User: This site on an FMN-dependent NADH:quinone oxidoreductase from the PVC group mixes aromatic rings, charged groups and exposed backbone. How does a nanobody cover the greasy parts while satisfying the polar ones?

The target is: MNVLRVIANPKPVEQSASLKIEAAFMAALQQKHPDAQVTTINVFQDDVPQLDALLLPAFFGAPPANAEIERRRDRQRELLAMFLAADLVVIASPVWNFNGPPQLKAFIDAIMVAGKTFKYTANGPIGLVPEKKVVVCYASGMLYDHGQPPQQTLTPMLTTQLGFMGITNVTLIGAQGQGAGREKAAATLAAAIEKAQAAAAQF

The starting nanobody is: QLQLVESGGGLVQAGGSMRLSCAASGSIAGNAMGWHRQAPGKQRELVAAILDDDTDYDDSVKGRFTISRDNTKNTVYLQMNSLKVEDTAVYYCARLPPFPGGLVYWGQGTQVTVSS

Here is the predicted structure of the unmutated complex.
Amino acid sequence: MNVLRVIANPKPVEQSASLKIEAAFMAALQQKHPDAQVTTINVFQDDVPQLDALLLPAFFGAPPANAEIERRRDRQRELLAMFLAADLVVIASPVWNFNGPPQLKAFIDAIMVAGKTFKYTANGPIGLVPEKKVVVCYASGMLYDHGQPPQQTLTPMLTTQLGFMGITNVTLIGAQGQGAGREKAAATLAAAIEKAQAAAAQF
Amino acid sequence: QLQLVESGGGLVQAGGSMRLSCAASGSIAGNAMGWHRQAPGKQRELVAAILDDDTDYDDSVKGRFTISRDNTKNTVYLQMNSLKVEDTAVYYCARLPPFPGGLVYWGQGTQVTVSS
């Protein structure tokens, strides 16, 4: 089993609910699959290029303007190759301003590639990686449950992007209300950790 | 702004062949390109797509039409063989959006008429 961890939280694990949930999931997963091959991308520490005016043409196949643009394009291709090689992708992210960190979006931009993760057909676009499984471990200060405004958009954004690539096996594990007092925060985190451990038994 | 200009359309007898060309005003390398057609009273439909060497065809043209590209000339081709009366349409070259949900860049179209 090839597992890709996408760590989209800059805090240390002891200060981050999303990272604690992800760690609990990974510990239980590795107990069940001791031979799992685990690759980690930390979008705050590793090179995850952001598309800009110079990189965008090279990303789509134009000759790079210089060696630095070539290096950035090749890094995006490497990120895509890591994603394509994974059977299971485990994402850890906070909710910031209703969505995820912009560095997570830069990773998503690197992997949504025509001819690799989706393609155009006469019947519209289709996803090319329907066999992949994704687990999203997230946390927020506010409670976004129950359809009351305001709503977080991190998980709808990810399920839309993953679904476009054909990925429908998506498990969402959230600890909301981390800013709602110490007892509430601890209870929602403990419930999310228990859910993460139970979810790991299904892989 | 990218411009696409189709050529090569006209009148052809059923069973005949025709080659369409689409000249782009800029680089098409690394972009998905397509040929669409719109028959009278019908919706415009994608009949062939190409990205690098990967191609896709509508079932109604598979085996008869071949899409190809020459990136050094920024040109896309549609070779149409064994033409049928139902292939009669305006044929449009398109650059398909590199990002999902982006804009399609269309050519002006070229008429293909297949007579029995």
């Amino acid at each position: 089993m090839n597992v890709l961890r996408v760590i989209a939280n800059p805090k240390p694990v002891e200060q981050s609910a999303s990272l604690k949930i992800e760690a609990a999931f990974m510990a239980a997963l590795q107990q069940k699959h001791p031979d799992a091959q685990v690759t980690t991308i930390n979008v705050f520490q590793d090179d995850v290029p952001q598309l800009d005016a110079l990189l965008l043409p090279a990303f789509f196949g134009a000759p790079p303007a210089n060696a630095e643009i070539e290096r950035r394009r090749d890094r995006q291709r490497e990120l895509l190759a890591m994603f394509l090689a994974a059977d299971l992708v485990v994402i850890a992210s906070p909710v910031w301003n209703f969505n995820g960190p912009p560095q997570l979006k830069a990773f998503i931009d690197a992997i949504m590639v025509a001819g690799k993760t989706f393609k155009y057909t006469a019947n519209g676009p289709i996803g090319l990686v329907p066999e992949k499984k994704v687990v999203v471990c997230y946390a927020s200060g506010m409670l976004y449950d129950h359809g009351q405004p305001p709503q977080q958009t991190l998980t709808p954004m990810l399920t839309t992007q993953l679904g476009f690539m054909g990925i429908t096996n998506v498990t969402l594990i959230g600890a909301q209300g981390q800013g709602a007092g110490r007892e509430k925060a601890a209870a929602t985190l403990a419930a999310a950790i228990e859910k993460a451990q139970a979810a790991a038994a299904q892989f | 702004q990218l411009q696409l200009v189709e050529s090569g359309g006209g009148l052809v007898q059923a069973g005949g062949s025709m080659r369409l060309s689409c000249a782009a005003s800029g680089s098409i390398a690394g972009n998905a390109m397509g040929w669409h057609r719109q028959a009278p009273g019908k919706q415009r439909e994608l009949v062939a797509a190409i990205l690098d060497d990967d191609t896709d065809y509508d079932d109604s043209v598979k085996g008869r039409f071949t899409i190809s590209r020459d990136n050094t000339k920024n040109t896309v081709y549609l070779q149409m063989n064994s033409l049928k009366v139902e292939d009669t349409a305006v044929y449009y070259c398109a650059r398909l959006p590199p990002f999902p949900g982006g804009l399609v860049y269309w050519g002006q179209g070229t008429q293909v008429t297949v007579s029995s």

Expert: It starts with CDR3 against target F60, F118, Y120 and F164, CDR1 also at Y120, and CDR2 along A114, T121 and A122. All structures and outcomes here are computed, not measured. Numbering runs sequentially along each chain rather than by an antibody scheme. Each round makes a swap in the template, the best design so far.

User: True or false: D56→M in CDR2 boosts the binder's affinity.

Expert: False; predicted affinity goes down. D56 rests against target T121 and hydrogen-bonds to the backbone of A122. Methionine gives no reliable pose, plausibly because it cannot replace that polar link. The template keeps D56.

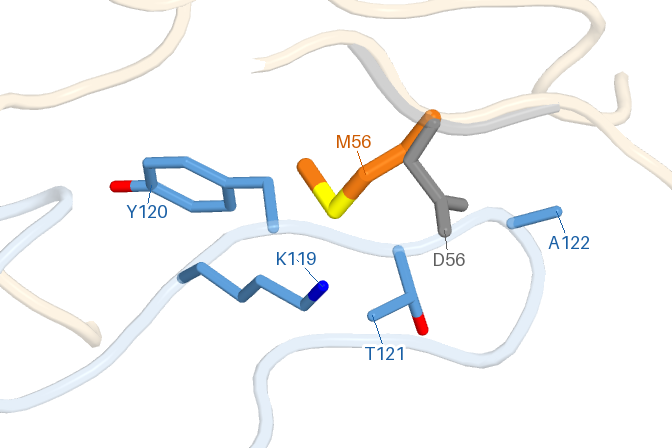
D56→M is overlaid on the earlier pose near target K119, Y120, T121 and A122, with the old side chain gray, the new one orange and target residues blue. Dashes in these pictures mark polar contacts in a single prediction; the text counts only contacts that most of the models share.

User: What is the expected outcome of F99→L in CDR3?

Expert: Probably improved binding. Phenylalanine touches target L51, L56 and F60, while leucine here keeps just F60. Lost contacts do not explain a gain, though a smaller, more adaptable side chain may fit more easily. L99 enters the template.

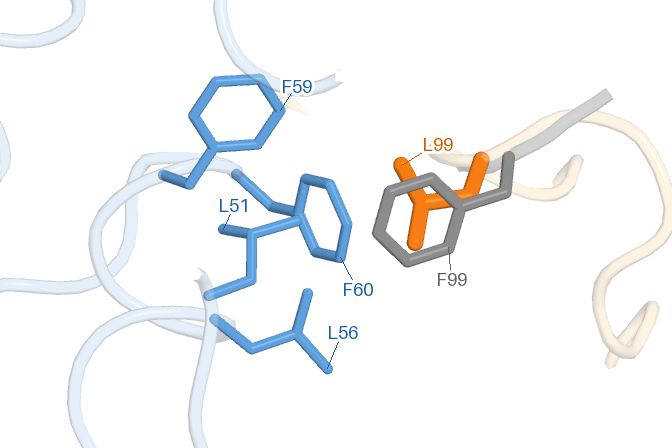
F99→L is shown beside target L51, L56, F59 and F60.

User: Does L99→W make the binder less effective?

Expert: Yes, far less effective in the prediction. Leucine sits against target F60, whereas the tryptophan variant cannot be placed with confidence. Together with the previous round, this suggests that bulky, rigid rings suit the spot poorly. L99 stays.

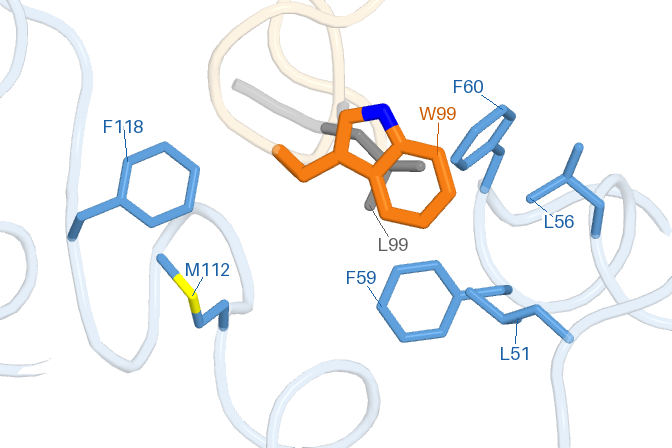
L99→W appears among target L51, L56, F59, F60, M112 and F118.

User: How is binding affected by V104→T in CDR3?

Expert: It isn't, really, according to the model. Neither valine nor the similarly shaped but more polar threonine makes lasting contact with the target. The template keeps V104.

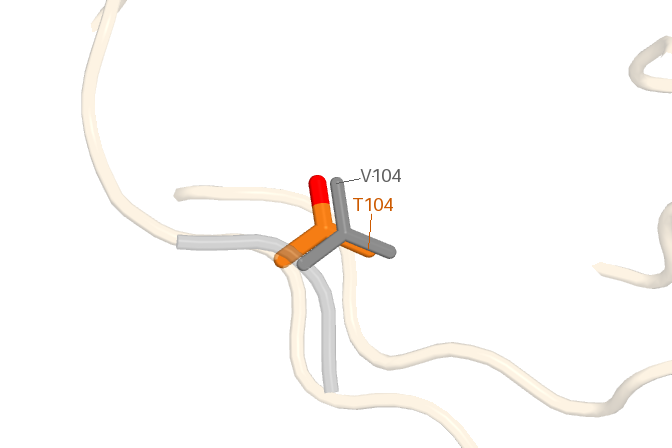
V104→T is shown with no target residue close enough to draw.

User: True or false: D54→R in CDR2 raises affinity.

Expert: False; computed affinity falls sharply. In the template, D54 forms a salt bridge with target K119, and with arginine no dependable pose emerges. Putting a positive charge beside lysine probably turns attraction into repulsion. D54 stays.

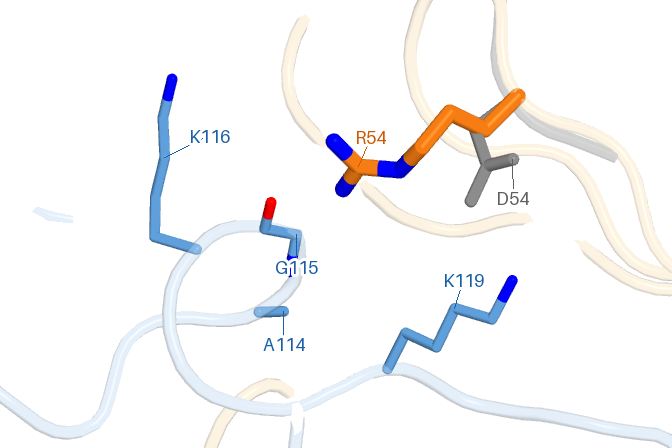
D54→R is overlaid on the earlier pose near target A114, G115, K116 and K119.

User: What should we expect from D56→S?

Expert: Probably much weaker binding. Aspartate meets target T121 and the A122 backbone, but the serine variant has no trustworthy placement. Serine can hydrogen-bond, yet may be too short to reach the same partner. The template is unchanged.

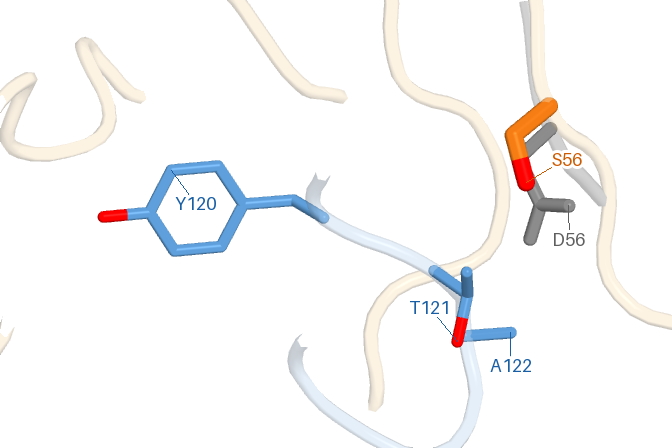
D56→S is shown with target Y120, T121 and A122.

User: Does A32→T in CDR1 make the binder less effective?

Expert: No, it is predicted to be far more effective. Both alanine and threonine lie against target Y120. The larger, branched threonine may fill the space beside the ring more snugly, although the unchanged partner leaves the size of the gain unexplained. T32 joins L99 in the template.

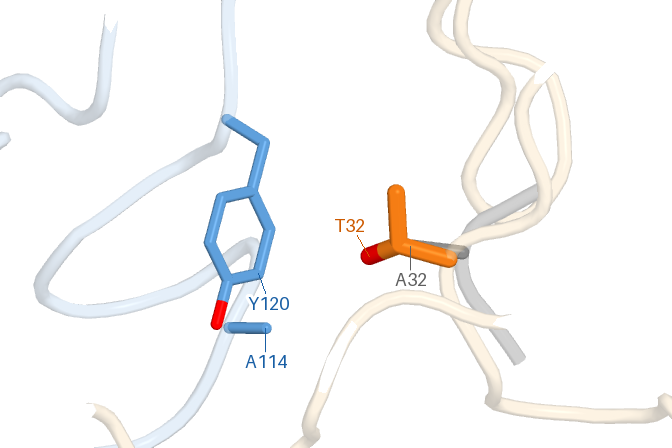
A32→T appears beside target A114 and Y120.

User: How does L96→F in CDR3 affect binding?

Expert: Negatively, in the prediction. Leucine and phenylalanine both contact target Y120, so the contacts alone give no reason. A flat ring may simply match this space less well than a branched aliphatic chain, even with an aromatic partner. L96 stays.

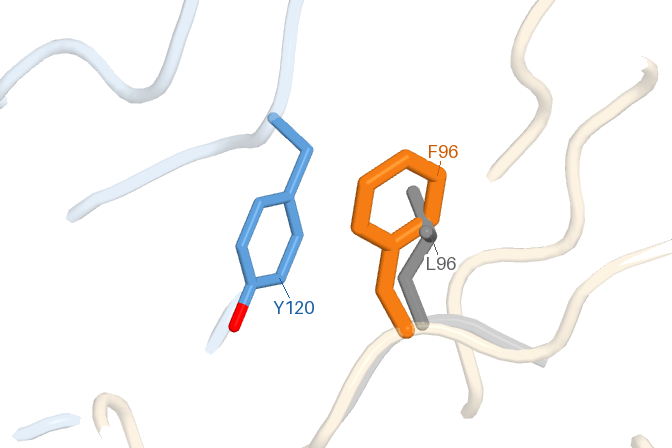
L96→F is shown next to target Y120.

User: True or false: P97→V in CDR3 strengthens binding.

Expert: False; modelled affinity drops steeply. P97 leans on target Y120 and hydrogen-bonds to it through its own backbone. Valine yields no convincing pose. Proline's ring restricts the backbone and probably holds the loop in a shape that makes both interactions possible. The template keeps P97.

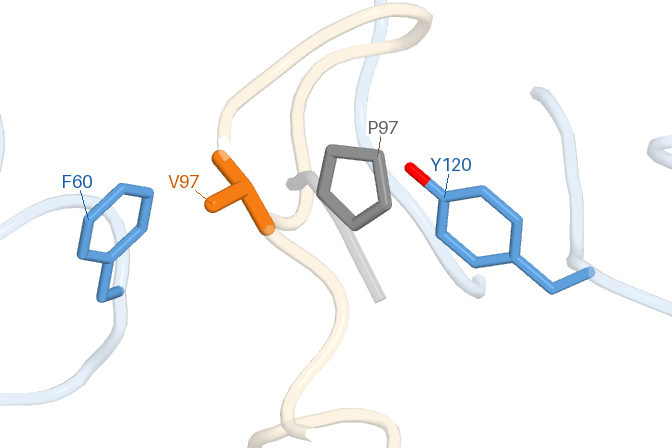
P97→V appears with target F60 and Y120.

User: What is the likely outcome of P100→L in CDR3?

Expert: Probably greatly diminished binding. Proline touches target F118 and F164, while leucine retains only F164. Elsewhere, binder L51 shifts from target A114 to G115, and binder P98 gains a backbone hydrogen bond with target A114. That rearrangement apparently fails to make up for proline's fit against the rings. P100 stays.

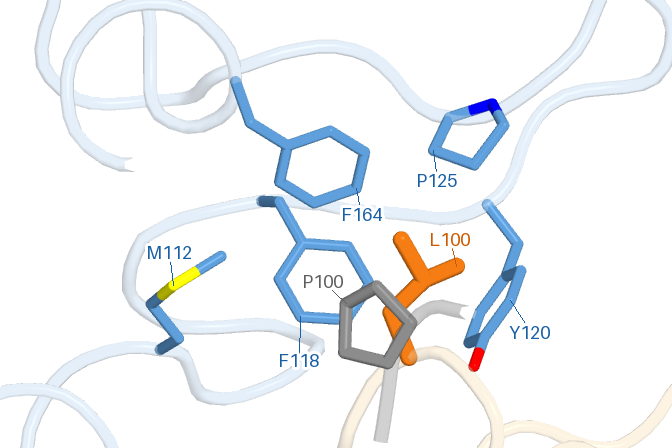
P100→L is shown among target M112, F118, Y120, P125 and F164.

User: Does N31→W in CDR1 leave the binder less effective?

Expert: Yes, much less effective, as computed. Asparagine hydrogen-bonds to the backbone of target F60. Tryptophan lies against that residue without the bond, and binder L99 loses a contact with target L51 that it makes in the current template. Extra hydrophobic surface seems a poor trade for the polar link, and N31 stays.

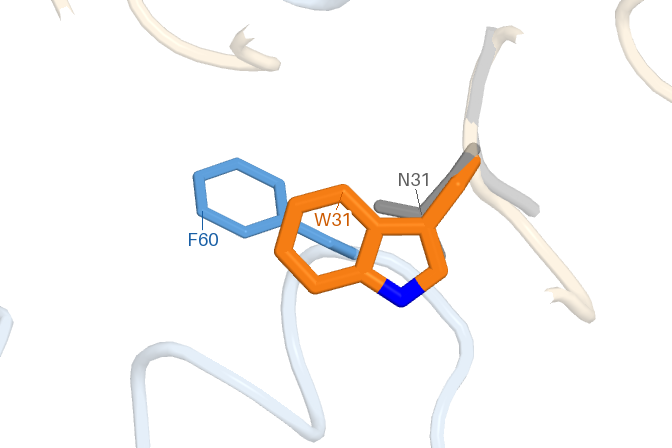
N31→W appears beside target F60.

User: How is binding affected by D52→E in CDR2?

Expert: Hardly at all, by prediction. Neither residue engages the target consistently, so lengthening the side chain while keeping its charge appears to matter little. The template keeps D52.

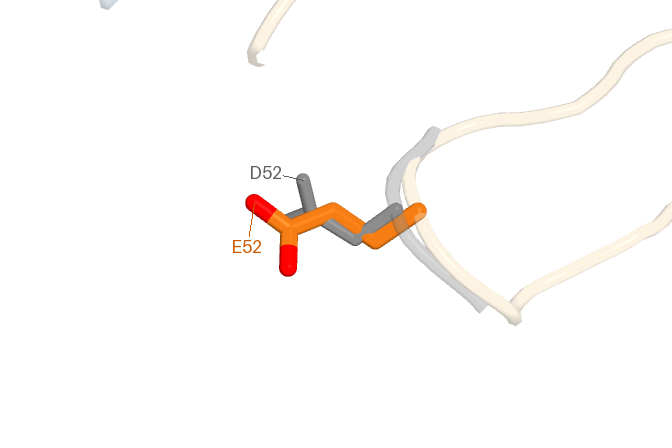
D52→E is shown with no target residue near enough to include.

User: True or false: the binder's L51→M, in CDR2, increases affinity.

Expert: False; expected affinity goes down. Leucine sits against target A114, while methionine only grazes A114 and G115. The unbranched, flexible chain probably settles less firmly on this loop. Leucine stays.

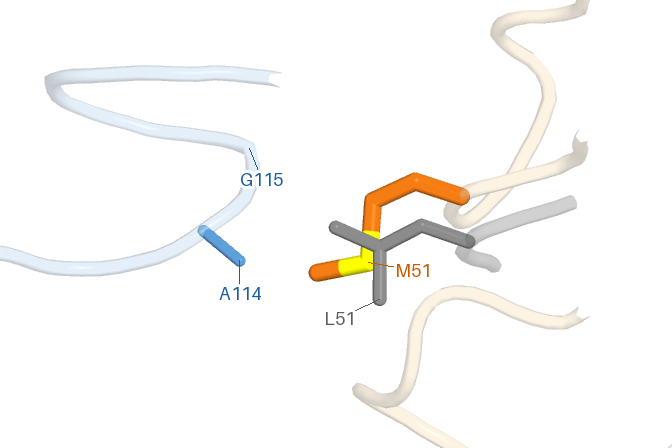
Binder L51→M appears near target A114 and G115.

User: What is the expected result of D54→Y?

Expert: Probably much poorer binding. The salt bridge to target K119 gives way to tyrosine resting along that lysine and hydrogen-bonding to the backbone of target Y120. Since arginine also fares badly here, the negative charge seems to be what counts. D54 stays.

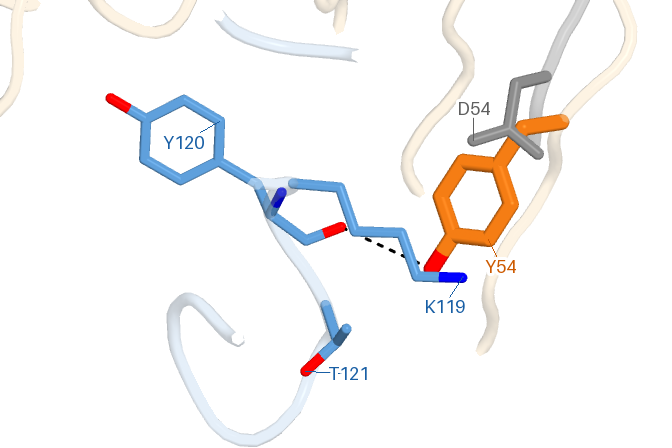
D54→Y is shown with target K119, Y120 and T121.

User: Does L99→R make the binder less effective?

Expert: No, more effective in the model. Leucine touches target L51 and F60. Arginine lies against target F59, F60 and V113 and hydrogen-bonds to the backbones of F59, D109 and A110. Binder P98 also gains a backbone hydrogen bond with target A114, and binder P100 reaches target M112, while binder L51 loses contact with A114.

Arginine's slender, flexible stem can probably pass where rings fit poorly, delivering hydrogen-bond donors to backbone carbonyls. R99 joins T32 in the template.

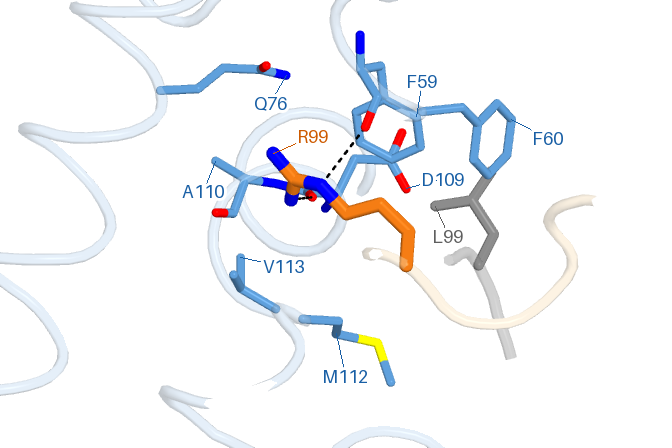
L99→R appears among target F59, F60, Q76, D109, A110, M112 and V113.

User: What does P97→E do to binding?

Expert: It is predicted to weaken it severely. Proline offers target Y120 both close packing and a backbone hydrogen bond, whereas glutamate leaves the pose uncertain. Hydrophobic valine and charged glutamate fare alike, which points to loop shape as the likely cause. P97 stays.

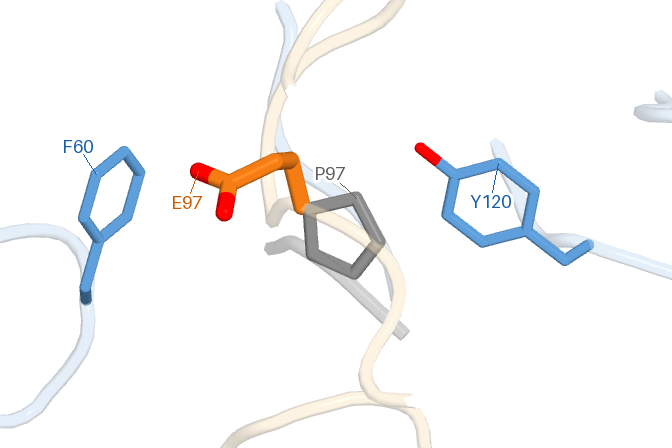
P97→E is shown near target F60 and Y120.

User: True or false: D56→S boosts affinity now that the template carries T32 and R99.

Expert: False; predicted affinity goes down again. Serine keeps the contact with target T121 but loses aspartate's hydrogen bond to the A122 backbone. The penalty is milder than before, perhaps because the rest of the interface now holds the pose. D56 stays.

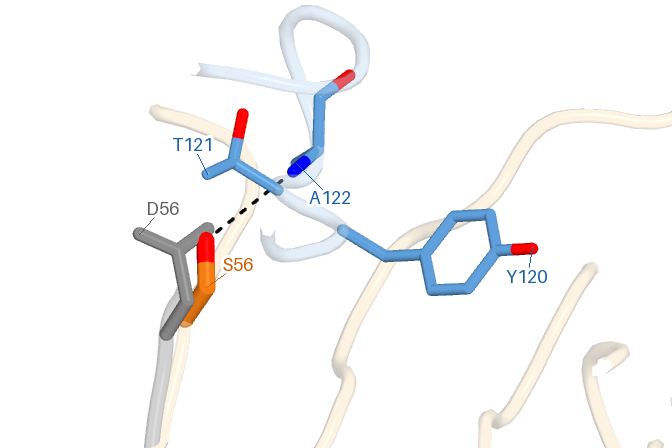
D56→S appears beside target Y120, T121 and A122.

User: Which design ranks highest overall?

Expert: The one carrying A32→T and F99→R, the latter by way of leucine. It ranks far above the start in predicted binding, and its interface is modelled with confidence.

Its sequence is: QLQLVESGGGLVQAGGSMRLSCAASGSIAGNTMGWHRQAPGKQRELVAAILDDDTDYDDSVKGRFTISRDNTKNTVYLQMNSLKVEDTAVYYCARLPPRPGGLVYWGQGTQVTVSS

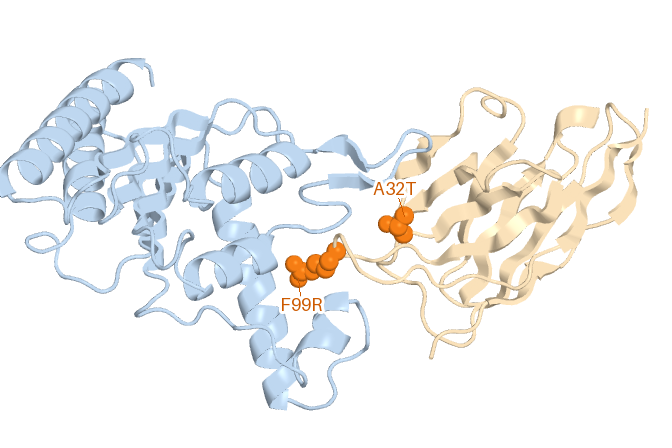
The whole final complex shows the target in pale blue and the binder in pale orange, with the side chains changed by A32→T and F99→R as orange spheres.

User: What does this target want from a binder?

Expert: The predictions favor compact side chains around its aromatic rings. Binder T32, L96 and P97 gather at target Y120, with threonine much preferred to alanine at 32, and binder P100 fits against target M112, F118 and F164. At binder position 99 they favor long, flexible arginine, which combines packing near target F60 with hydrogen bonds to backbone.

They also favor well-placed polar partners: a negative charge at binder 54 for target K119, aspartate at binder 56 for the target's A122 backbone, and asparagine over tryptophan at binder 31. Binder L46, D58, R95 and P98 also contact the target, but no swap tests them. The conservative swaps at binder 52 and 104 make little difference.

On the binder, the predictions argue against aromatic bulk at 31, 96 or 99, replacing the proline at 97 or 100, methionine at 51, and giving up the aspartate at 54 or 56.